Designing a minibinder against proteasome assembly chaperone 4

The target is proteasome assembly chaperone 4 from the water mould family Saprolegniaceae, possibly a single domain of the protein. The site is a surface of strands rich in aromatic and aliphatic side chains, bordered by loops that carry several acidic residues.

Target sequence: MADQVTTMMDGLHVAQDPAAADGARIINFSSKFVDQAFNVQLWLLEHACFVWIGLTSDAAALGSLSTAIKTPYDPFPLAASLLGGPGDEAEAQIAQRLVLKTKKQVFVSCNLPDDPELAAFVERAILARLRDEAFV

Starting binder, 81 residues: PSEEEKIKELLKEIVKEYPELKGVDVDKLVKDIKEGKYQGGSNYLEMPLKVLIEGILSEEDKETLKKMIKNQLKKYKEENQ

The predicted pose of the binder on its target:
């Protein structure tokens, strides 16, 4: 069956998920900032990147979603809220900064408490993982 | 239409498009996600569905997202048999 072939090929990929076998890579990783453990999920597509961030102690819910994209009309990426309405400026700014590094459209759902040091640490962890995956 | 209604309509269209998804109850699926009874539904379904509705993506990436949704729905169907 096609699922069995996909499963056998998963042994050749460290982070590949069967749901992503159709041209996307899904990467899940966790880390810890002081006493705050967090989870990150990355979806690496051909022309876009999706990032979900949340504390391990919280339920895994989407919460809010922002996007950013580089346009020919502005050197700084344009950001917009797609879900949850106008809200977390930090979420949109993470998306904008990731566009500058990846050169792709970025979608971010950031479900962290309002803690700039935590947010900065998480963003650095995401960038480090994206470099390891040769996505930046 | 509300965001939930747009999501339900897109799910129904995807279920109709793929024969292996015959029998998936979209209304029950959405309820299960809201009640926390289907783990992973928010990340693997709600986010890509919202992006398909609202996002500007290449046709290649749109097709990839649809296939991811289809595969997740297949897993949901198998878990609910």
């Amino acid at each position: 069956m096609a699922d069995q072939v996909t499963t056998m090929m998963d042994g050749l990929h460290v982070a590949q998920d069967p749901a992503a076998a159709d041209g996307a890579r899904i990467i899940n990783f966790s880390s810890k900032f002081v006493d705050q453990a967090f989870n990150v999920q990355l979806w690496l597509l051909e022309h876009a990147c999706f990032v979900w961030i949340g504390l391990t102690s919280d339920a895994a819910a989407l919460g809010s979603l922002s996007t950013a994209i580089k346009t020919p009309y502005d050197p700084f990426p344009l950001a917009a809220s797609l879900l949850g309405g106008p809200g977390d400026e930090a979420e949109a700014q993470i998306a904008q900064r990731l566009v500058l590094k990846t050169k792709k459209q970025v979608f971010v759902s950031c479900n962290l408490p309002d803690d700039p040091e935590l947010a900065a640490f998480v963003e650095r962890a995401i960038l480090a993982r994206l470099r390891d995956e040769a996505f930046v | 239409p509300s965001e939930e209604e747009k999501i339900k309509e897109l799910l129904k269209e995807i279920v109709k498009e793929y024969p292996e998804l015959k029998g998936v109850d979209v209304d029950k699926l959405v309820k299960d996600i809201k009640e926390g009874k289907y783990q992973g539904g928010s990340n693997y379904l709600e986010m890509p569905l919202k992006v398909l509705i609202e996002g500007i993506l290449s046709e290649e990436d749109k097709e990839t997202l649809k296939k991811m949704i289809k595969n997740q729905l297949k897993k949901y169907k198998e878990e609910n048999q």

The binder meets the site with helices 3 and 4 and the loop between them. All structures and outcomes here are computed predictions, with nothing measured at the bench. Each variant is made from the incumbent, the best design so far, and compared with it. Replacements are always in the binder.

Problem 1. In helix 4, binder D61 lies against target L45 and H47 and hydrogen-bonds to the backbone of target E46 and H47. Binder K74 has no lasting contact. What do D61F and K74N do together?

Solution. Predicted binding is reduced, and the variant cannot be placed on the target with confidence. Phenylalanine cannot make aspartate's hydrogen bonds, a likely cause, although the two replacements are not separated.

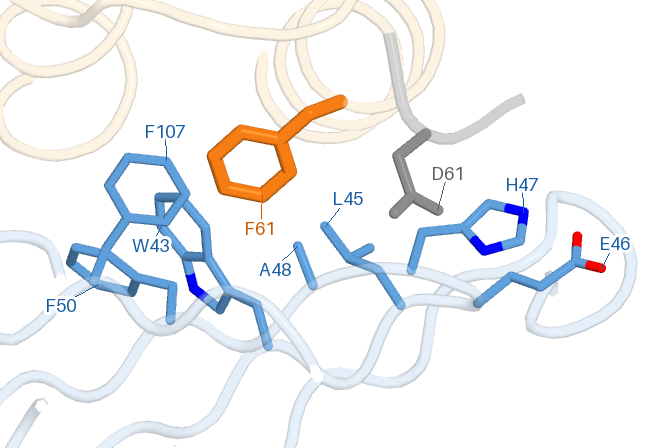
D61F, with the old side chain in gray, the new one in orange and target residues, including L45, E46 and H47, in blue. The close-ups each come from a single predicted structure, whose polar contacts are dashed; the discussion ignores those that don't recur across predictions.

Problem 2. Binder P48, in helix 3, rests on target W43. How does P48W fare?

Solution. Predicted binding is essentially unchanged, so the incumbent stays. Tryptophan touches the same W43, while binder Y44 loses its hydrogen bond to target D17 and binder L65 loses contact with target L45. The larger ring seems tolerated but finds no new partner.

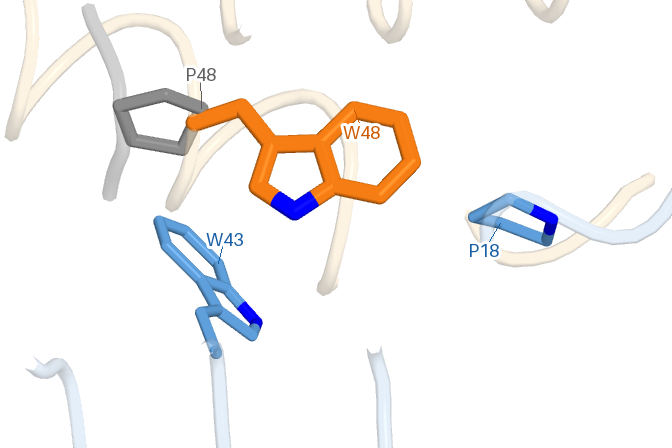
P48W beside target P18 and W43.

Problem 3. What happens when D61V alone replaces the aspartate that bonds to the backbone of target E46 and H47?

Solution. The variant ranks lower, with no reliable placement. Valine is close to aspartate in size, so bulk is an unlikely explanation. Both hydrophobic replacements suggest that this target loop needs a hydrogen-bond acceptor opposite its backbone.

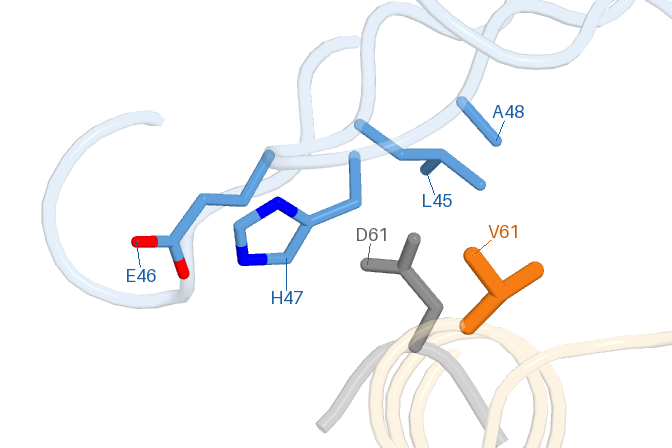
D61V beside target L45, E46, H47 and A48.

Problem 4. Binder S42, in helix 3, grazes target A60 and A61. Binder E60, in helix 4, sits against the like-charged target E46. What follows from S42V with E60R?

Solution. Predicted binding is greatly improved, and this variant becomes the incumbent. V42 nestles against target A60, A61 and L62, and R60 forms a salt bridge with target E46. Further along helix 4, K67 now meets target A21, and N71 hydrogen-bonds to the backbone of target A19. Covering a nonpolar patch and turning repulsion into attraction could both help, and their shares are unknown.

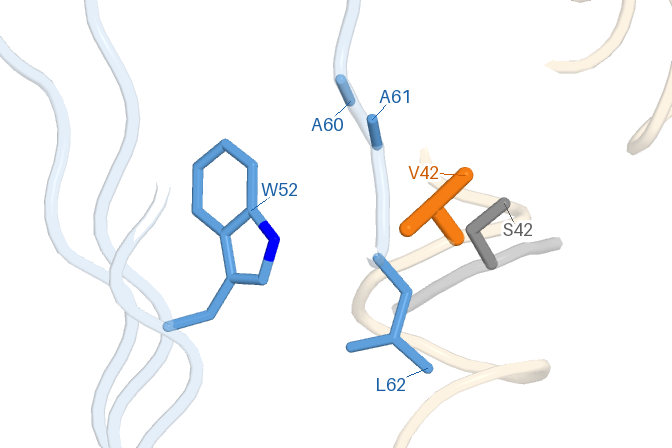
S42V beside target W52, A60, A61 and L62.

Problem 5. In helix 3, binder Y44 hydrogen-bonds to target D17, N28 and Q41 and also lies against A19 and I26. Binder V51 sits on target F50 and F107. How do Y44Q and V51F compare?

Solution. The pair ranks far lower, and the binder shifts position. Q44 only brushes target N28 and Q41, while F51 touches target W43, F50, L65 and F107. Binder V42, K50 and E54 lose their respective contacts with target A61, L83 and L82. Either the lost tyrosine network or the added bulk could be responsible.

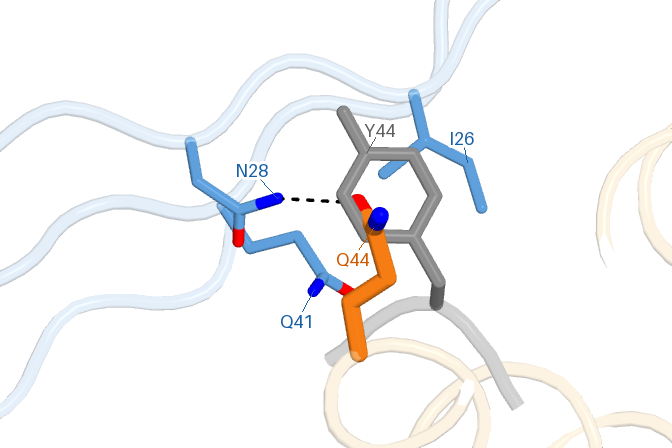
Y44Q beside target I26, N28 and Q41, with the old binder laid onto the new pose.

Problem 6. Binder V51 contacts the rings of target F50 and F107. What does V51F do by itself?

Solution. Predicted binding is sharply reduced, and no dependable pose emerges. Phenylalanine is probably too large to fit there with the helix in place. This replacement could account for the previous result, leaving the cost of Y44Q unknown.

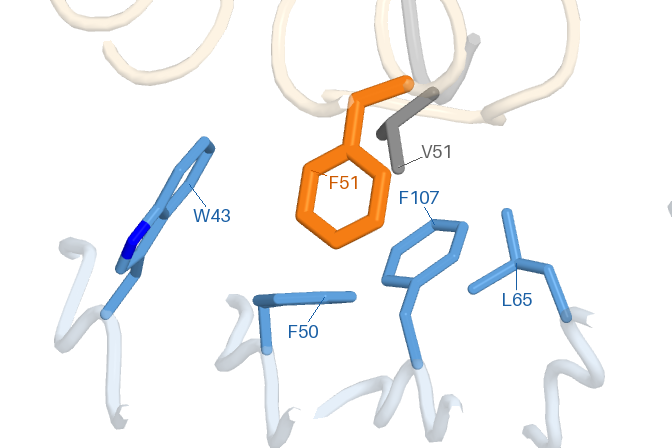
V51F among target W43, F50, L65 and F107.

Problem 7. Binder K67, in helix 4, runs along target A21 and D22 and forms a salt bridge with D22. What is the effect of K67N?

Solution. This variant ranks far lower. N67 keeps no steady hold on the target, and binder N71 loses a hydrogen bond to the backbone of target A20. Shorter and uncharged, asparagine apparently cannot tether this acidic loop.

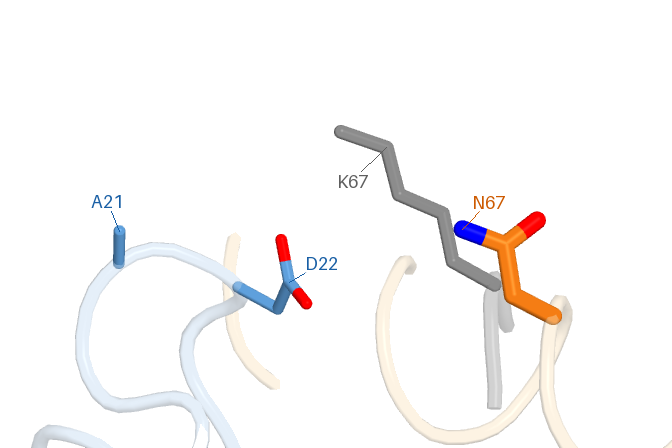
K67N beside target A21 and D22.

Problem 8. Binder Y44 bonds to target D17, N28 and Q41, and binder K50, also in helix 3, lies against target L65 and L83. How does Y44E with K50Y turn out?

Solution. Predicted binding is reduced. E44 makes only glancing contact with target Q41 and W43, and Y50 rests on target L62 and L83. Binder M47 gains contacts with target V51 and V108, and binder Q72 with target A19, without making up the difference. Losing the tyrosine's ring and hydrogen bonds is a plausible cause, but K50Y may contribute.

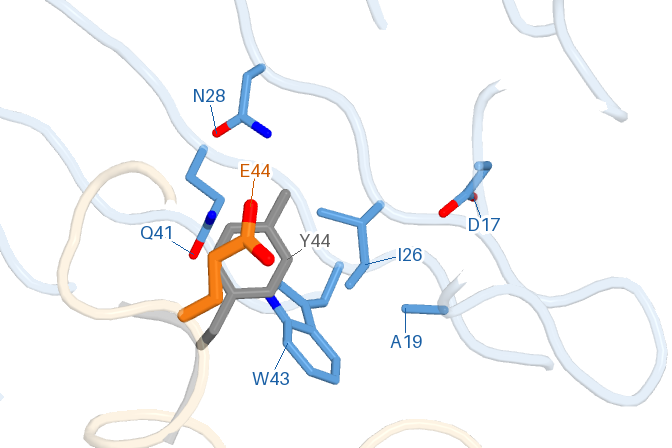
Y44E near target D17, I26, N28, Q41 and W43.

Problem 9. Binder G55, in the loop between the helices, just reaches target F107. What does G55I do?

Solution. It ranks far lower, and its position on the target is uncertain. A branched side chain may collide with the target, or the loop may need backbone angles that only glycine readily adopts.

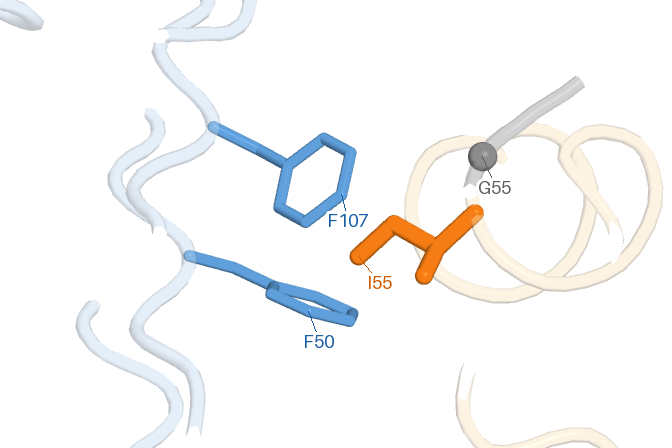
G55I near target F50 and F107, with the variant laid onto the earlier design's pose.

Problem 10. Binder V42 contacts target A60, A61 and L62, and binder L65, in helix 4, contacts target W43 and F50. What comes of V42L with L65I?

Solution. Predicted binding is greatly reduced. L42 keeps target A61 and L62 but loses A60, and I65 trades both aromatic partners for target L45. Binder Y44 also loses its hold on target D17 and I26. Both replacements preserve hydrophobicity, so shape probably matters at one or both positions.

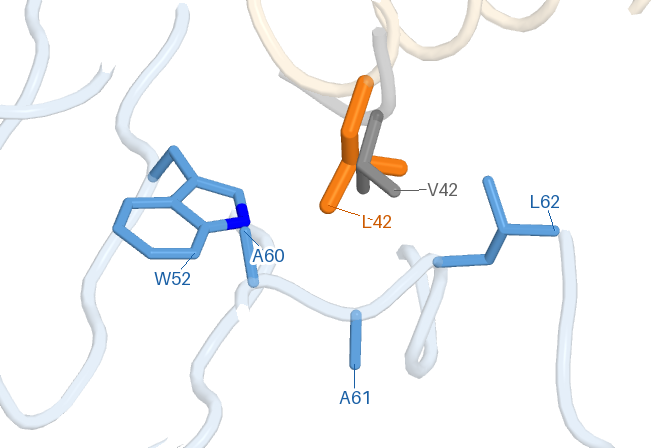
V42L beside target W52, A60, A61 and L62.

Problem 11. Binder Q72, in helix 4, has only a faint contact with target A19. How does Q72N rank?

Solution. It ranks far lower, even though N72 sits more closely against A19. Binder Y44 loses target D17, and binder K67 loses target A21. The local contact does not explain so large a drop; asparagine's weaker helix preference is one possibility.

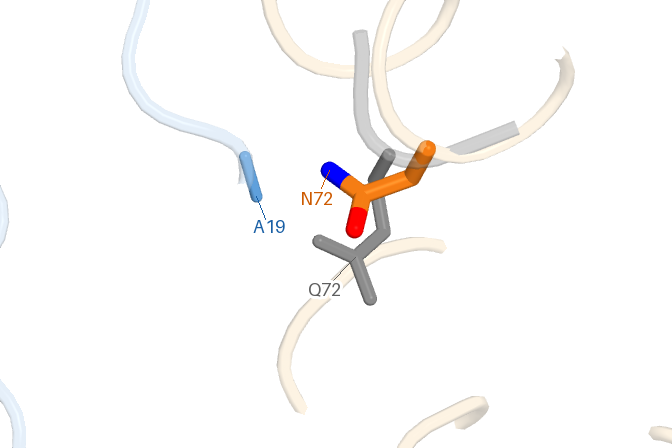
Q72N beside target A19.

Problem 12. Binder N43, in helix 3, touches target W52, while binder D61 bonds to the backbone of target E46 and H47. What happens with N43F and D61P?

Solution. Predicted binding is much reduced, with no trustworthy placement. Proline removes the hydrogen-bonding side chain, as the other replacements at 61 do, and may also distort helix 4. The effect of N43F cannot be read separately.

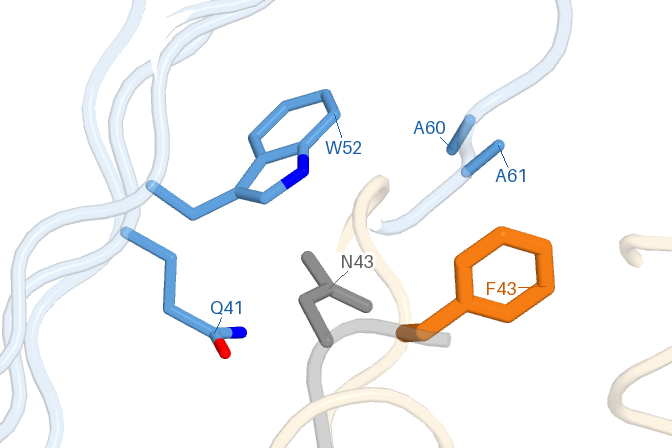
N43F near target Q41, W52, A60 and A61.

Problem 13. Binder M68, in helix 4, reaches target A19, A20, A21, A24, I26 and W43. What is the result of M68D?

Solution. The variant ranks far lower, and the pose moves. D68 retains only target I26, while binder V42 loses target A61 and binder Y44 loses target D17. A short, charged side chain probably cannot fill this nonpolar hollow and is costly to bury.

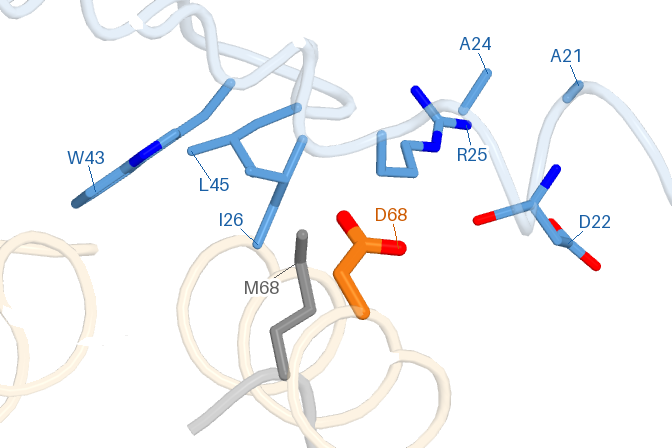
M68D near target A21, D22, A24, I26 and W43.

Problem 14. Binder G55 skims target F107, and binder K67 pairs with target D22. How do G55W and K67Y fare together?

Solution. Predicted binding is sharply reduced, and the complex has no convincing arrangement. Tryptophan may crowd or strain the loop, and tyrosine cannot form the salt bridge. Either could be enough, judging by the single replacements at these positions.

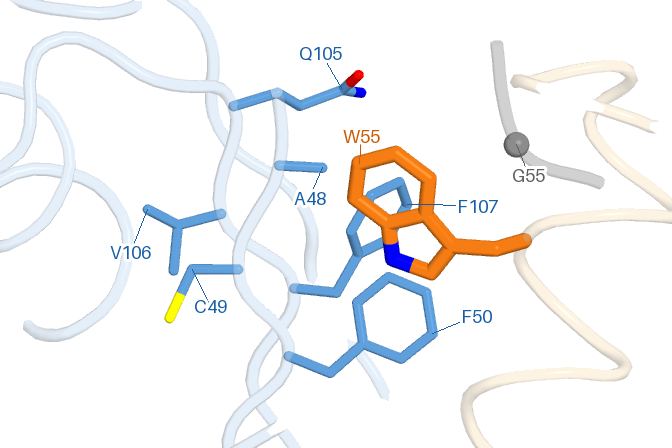
G55W near target F50, Q105 and F107, with the variant laid onto the earlier design's pose.

Problem 15. What does K67G do, removing the binder side chain that lies along target A21 and D22?

Solution. It ranks far lower. G67 scarcely reaches A21. In helix 3, binder Y44 loses its hydrogen bond to target N28 and its packing against Q41, and binder E46 leaves target L62. Every replacement at 67 removes the positive charge, which points to the salt bridge, although glycine may also loosen the helix.

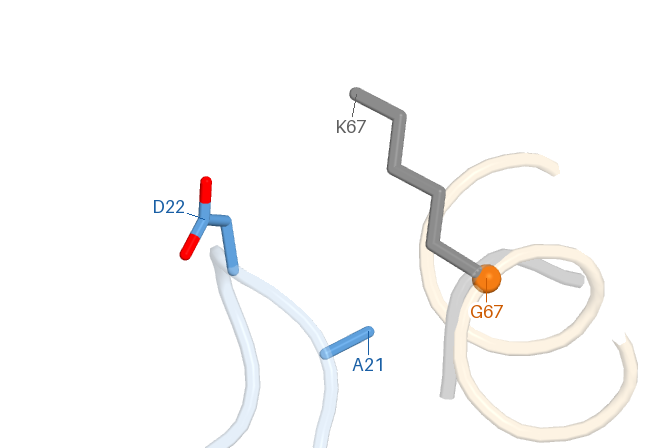
K67G beside target A21 and D22.

Problem 16. Binder I56, in the connecting loop, lightly touches target Q105. What is the effect of I56V?

Solution. Predicted binding is improved, and the variant becomes the incumbent. V56 hydrogen-bonds to Q105 through its backbone. Since the side chain does not make this bond, trimming it may simply let the loop settle closer to the target.

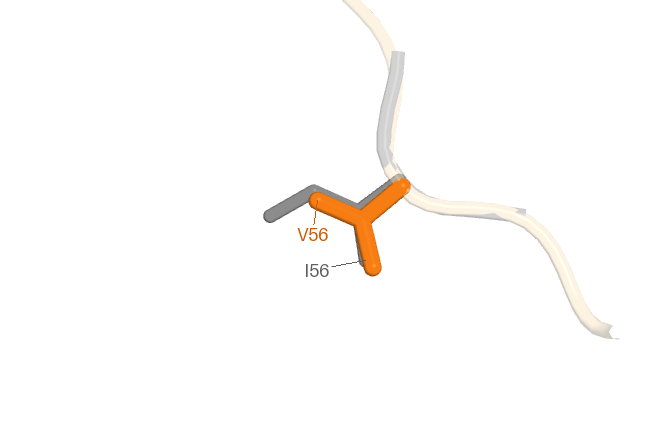
I56V, with no target residue close enough to be drawn.

Problem 17. Binder K50 now lies against target L62, L65 and L83, and binder V51 against target F50 and F107. What follows from K50A with V51D?

Solution. The pair ranks far lower and cannot be positioned reliably. Alanine lacks the long hydrocarbon stem that lysine lays across the leucines, and aspartate brings a charge to an aromatic surface. Either or both may explain the drop.

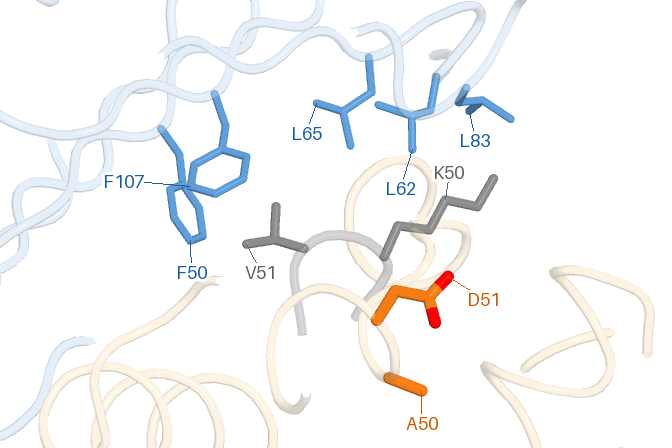
K50A and V51D near target F50, L62, L65, L83 and F107, with the variant laid onto the earlier design's pose.

Problem 18. The backbone of binder V56 bonds to target Q105, and binder R60 pairs with target E46. What happens when V56I and R60E restore the starting residues?

Solution. Predicted binding is reduced, so the incumbent stays. I56 only grazes Q105, and E60 again faces a like charge. Binder M47 gains contacts with target W43 and F50, and binder V51 with W43, but binder V42, N43 and Y44 lose packing against target A60, W52 and Q41, respectively. Renewed repulsion probably contributes, although undoing I56V is expected to cost something by itself.

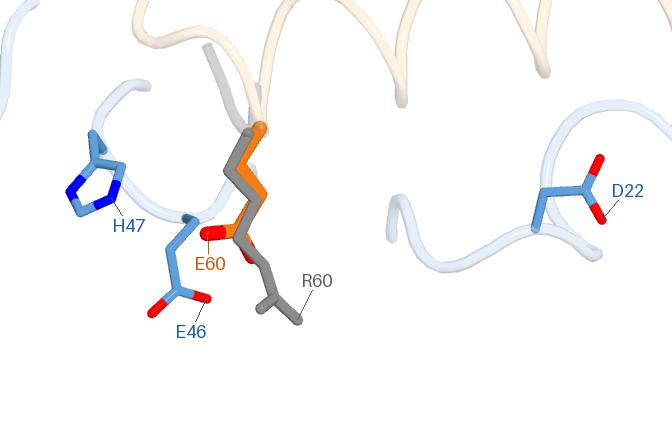
R60E near target D22, E46 and H47.

The best design overall is the variant from Problem 16, carrying S42V, I56V and E60R. It ranks far higher than the start, and its interface is predicted with confidence.

Final sequence: PSEEEKIKELLKEIVKEYPELKGVDVDKLVKDIKEGKYQGGVNYLEMPLKVLIEGVLSERDKETLKKMIKNQLKKYKEENQ

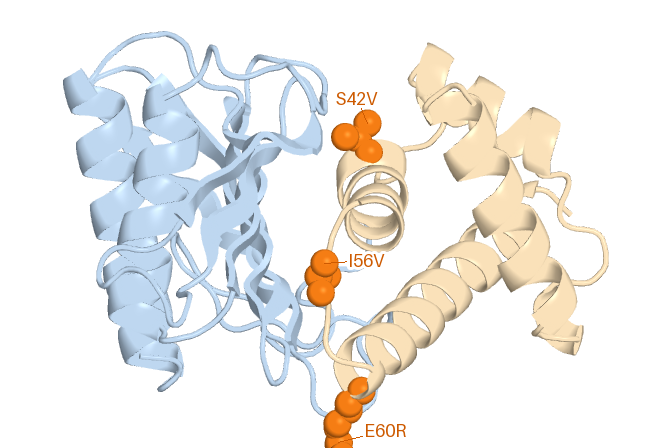
The whole final complex, with the target in pale blue, the binder in pale orange and the side chains that differ from the start as orange spheres.

For this target, the predictions favor a closely fitted nonpolar centre. That means a small hydrophobic residue at binder 51 against target F50 and F107, and a long, uncharged one at 68 reaching target I26, W43 and the nearby alanines. Valine at 42, leucine at 65 and the long stem of lysine at 50 also look suitable, though they are tested only in paired replacements.

Around that centre, the predictions favor matched polar partners: aspartate at binder 61 for the backbone of target E46 and H47, and lysine at 67 for target D22. With evidence only from pairs, they also favor arginine at 60 for target E46 and tyrosine at 44 for target D17, N28 and Q41. The connecting loop does best with glycine at 55 and valine at 56, and glutamine is preferred to asparagine at 72. Position 48 accepts tryptophan without gain. The changes to avoid are bulk at 51 or 55, a buried acid at 68, a hydrophobic residue at 61, loss of the positive charge at 67 and, probably, an acid at 60.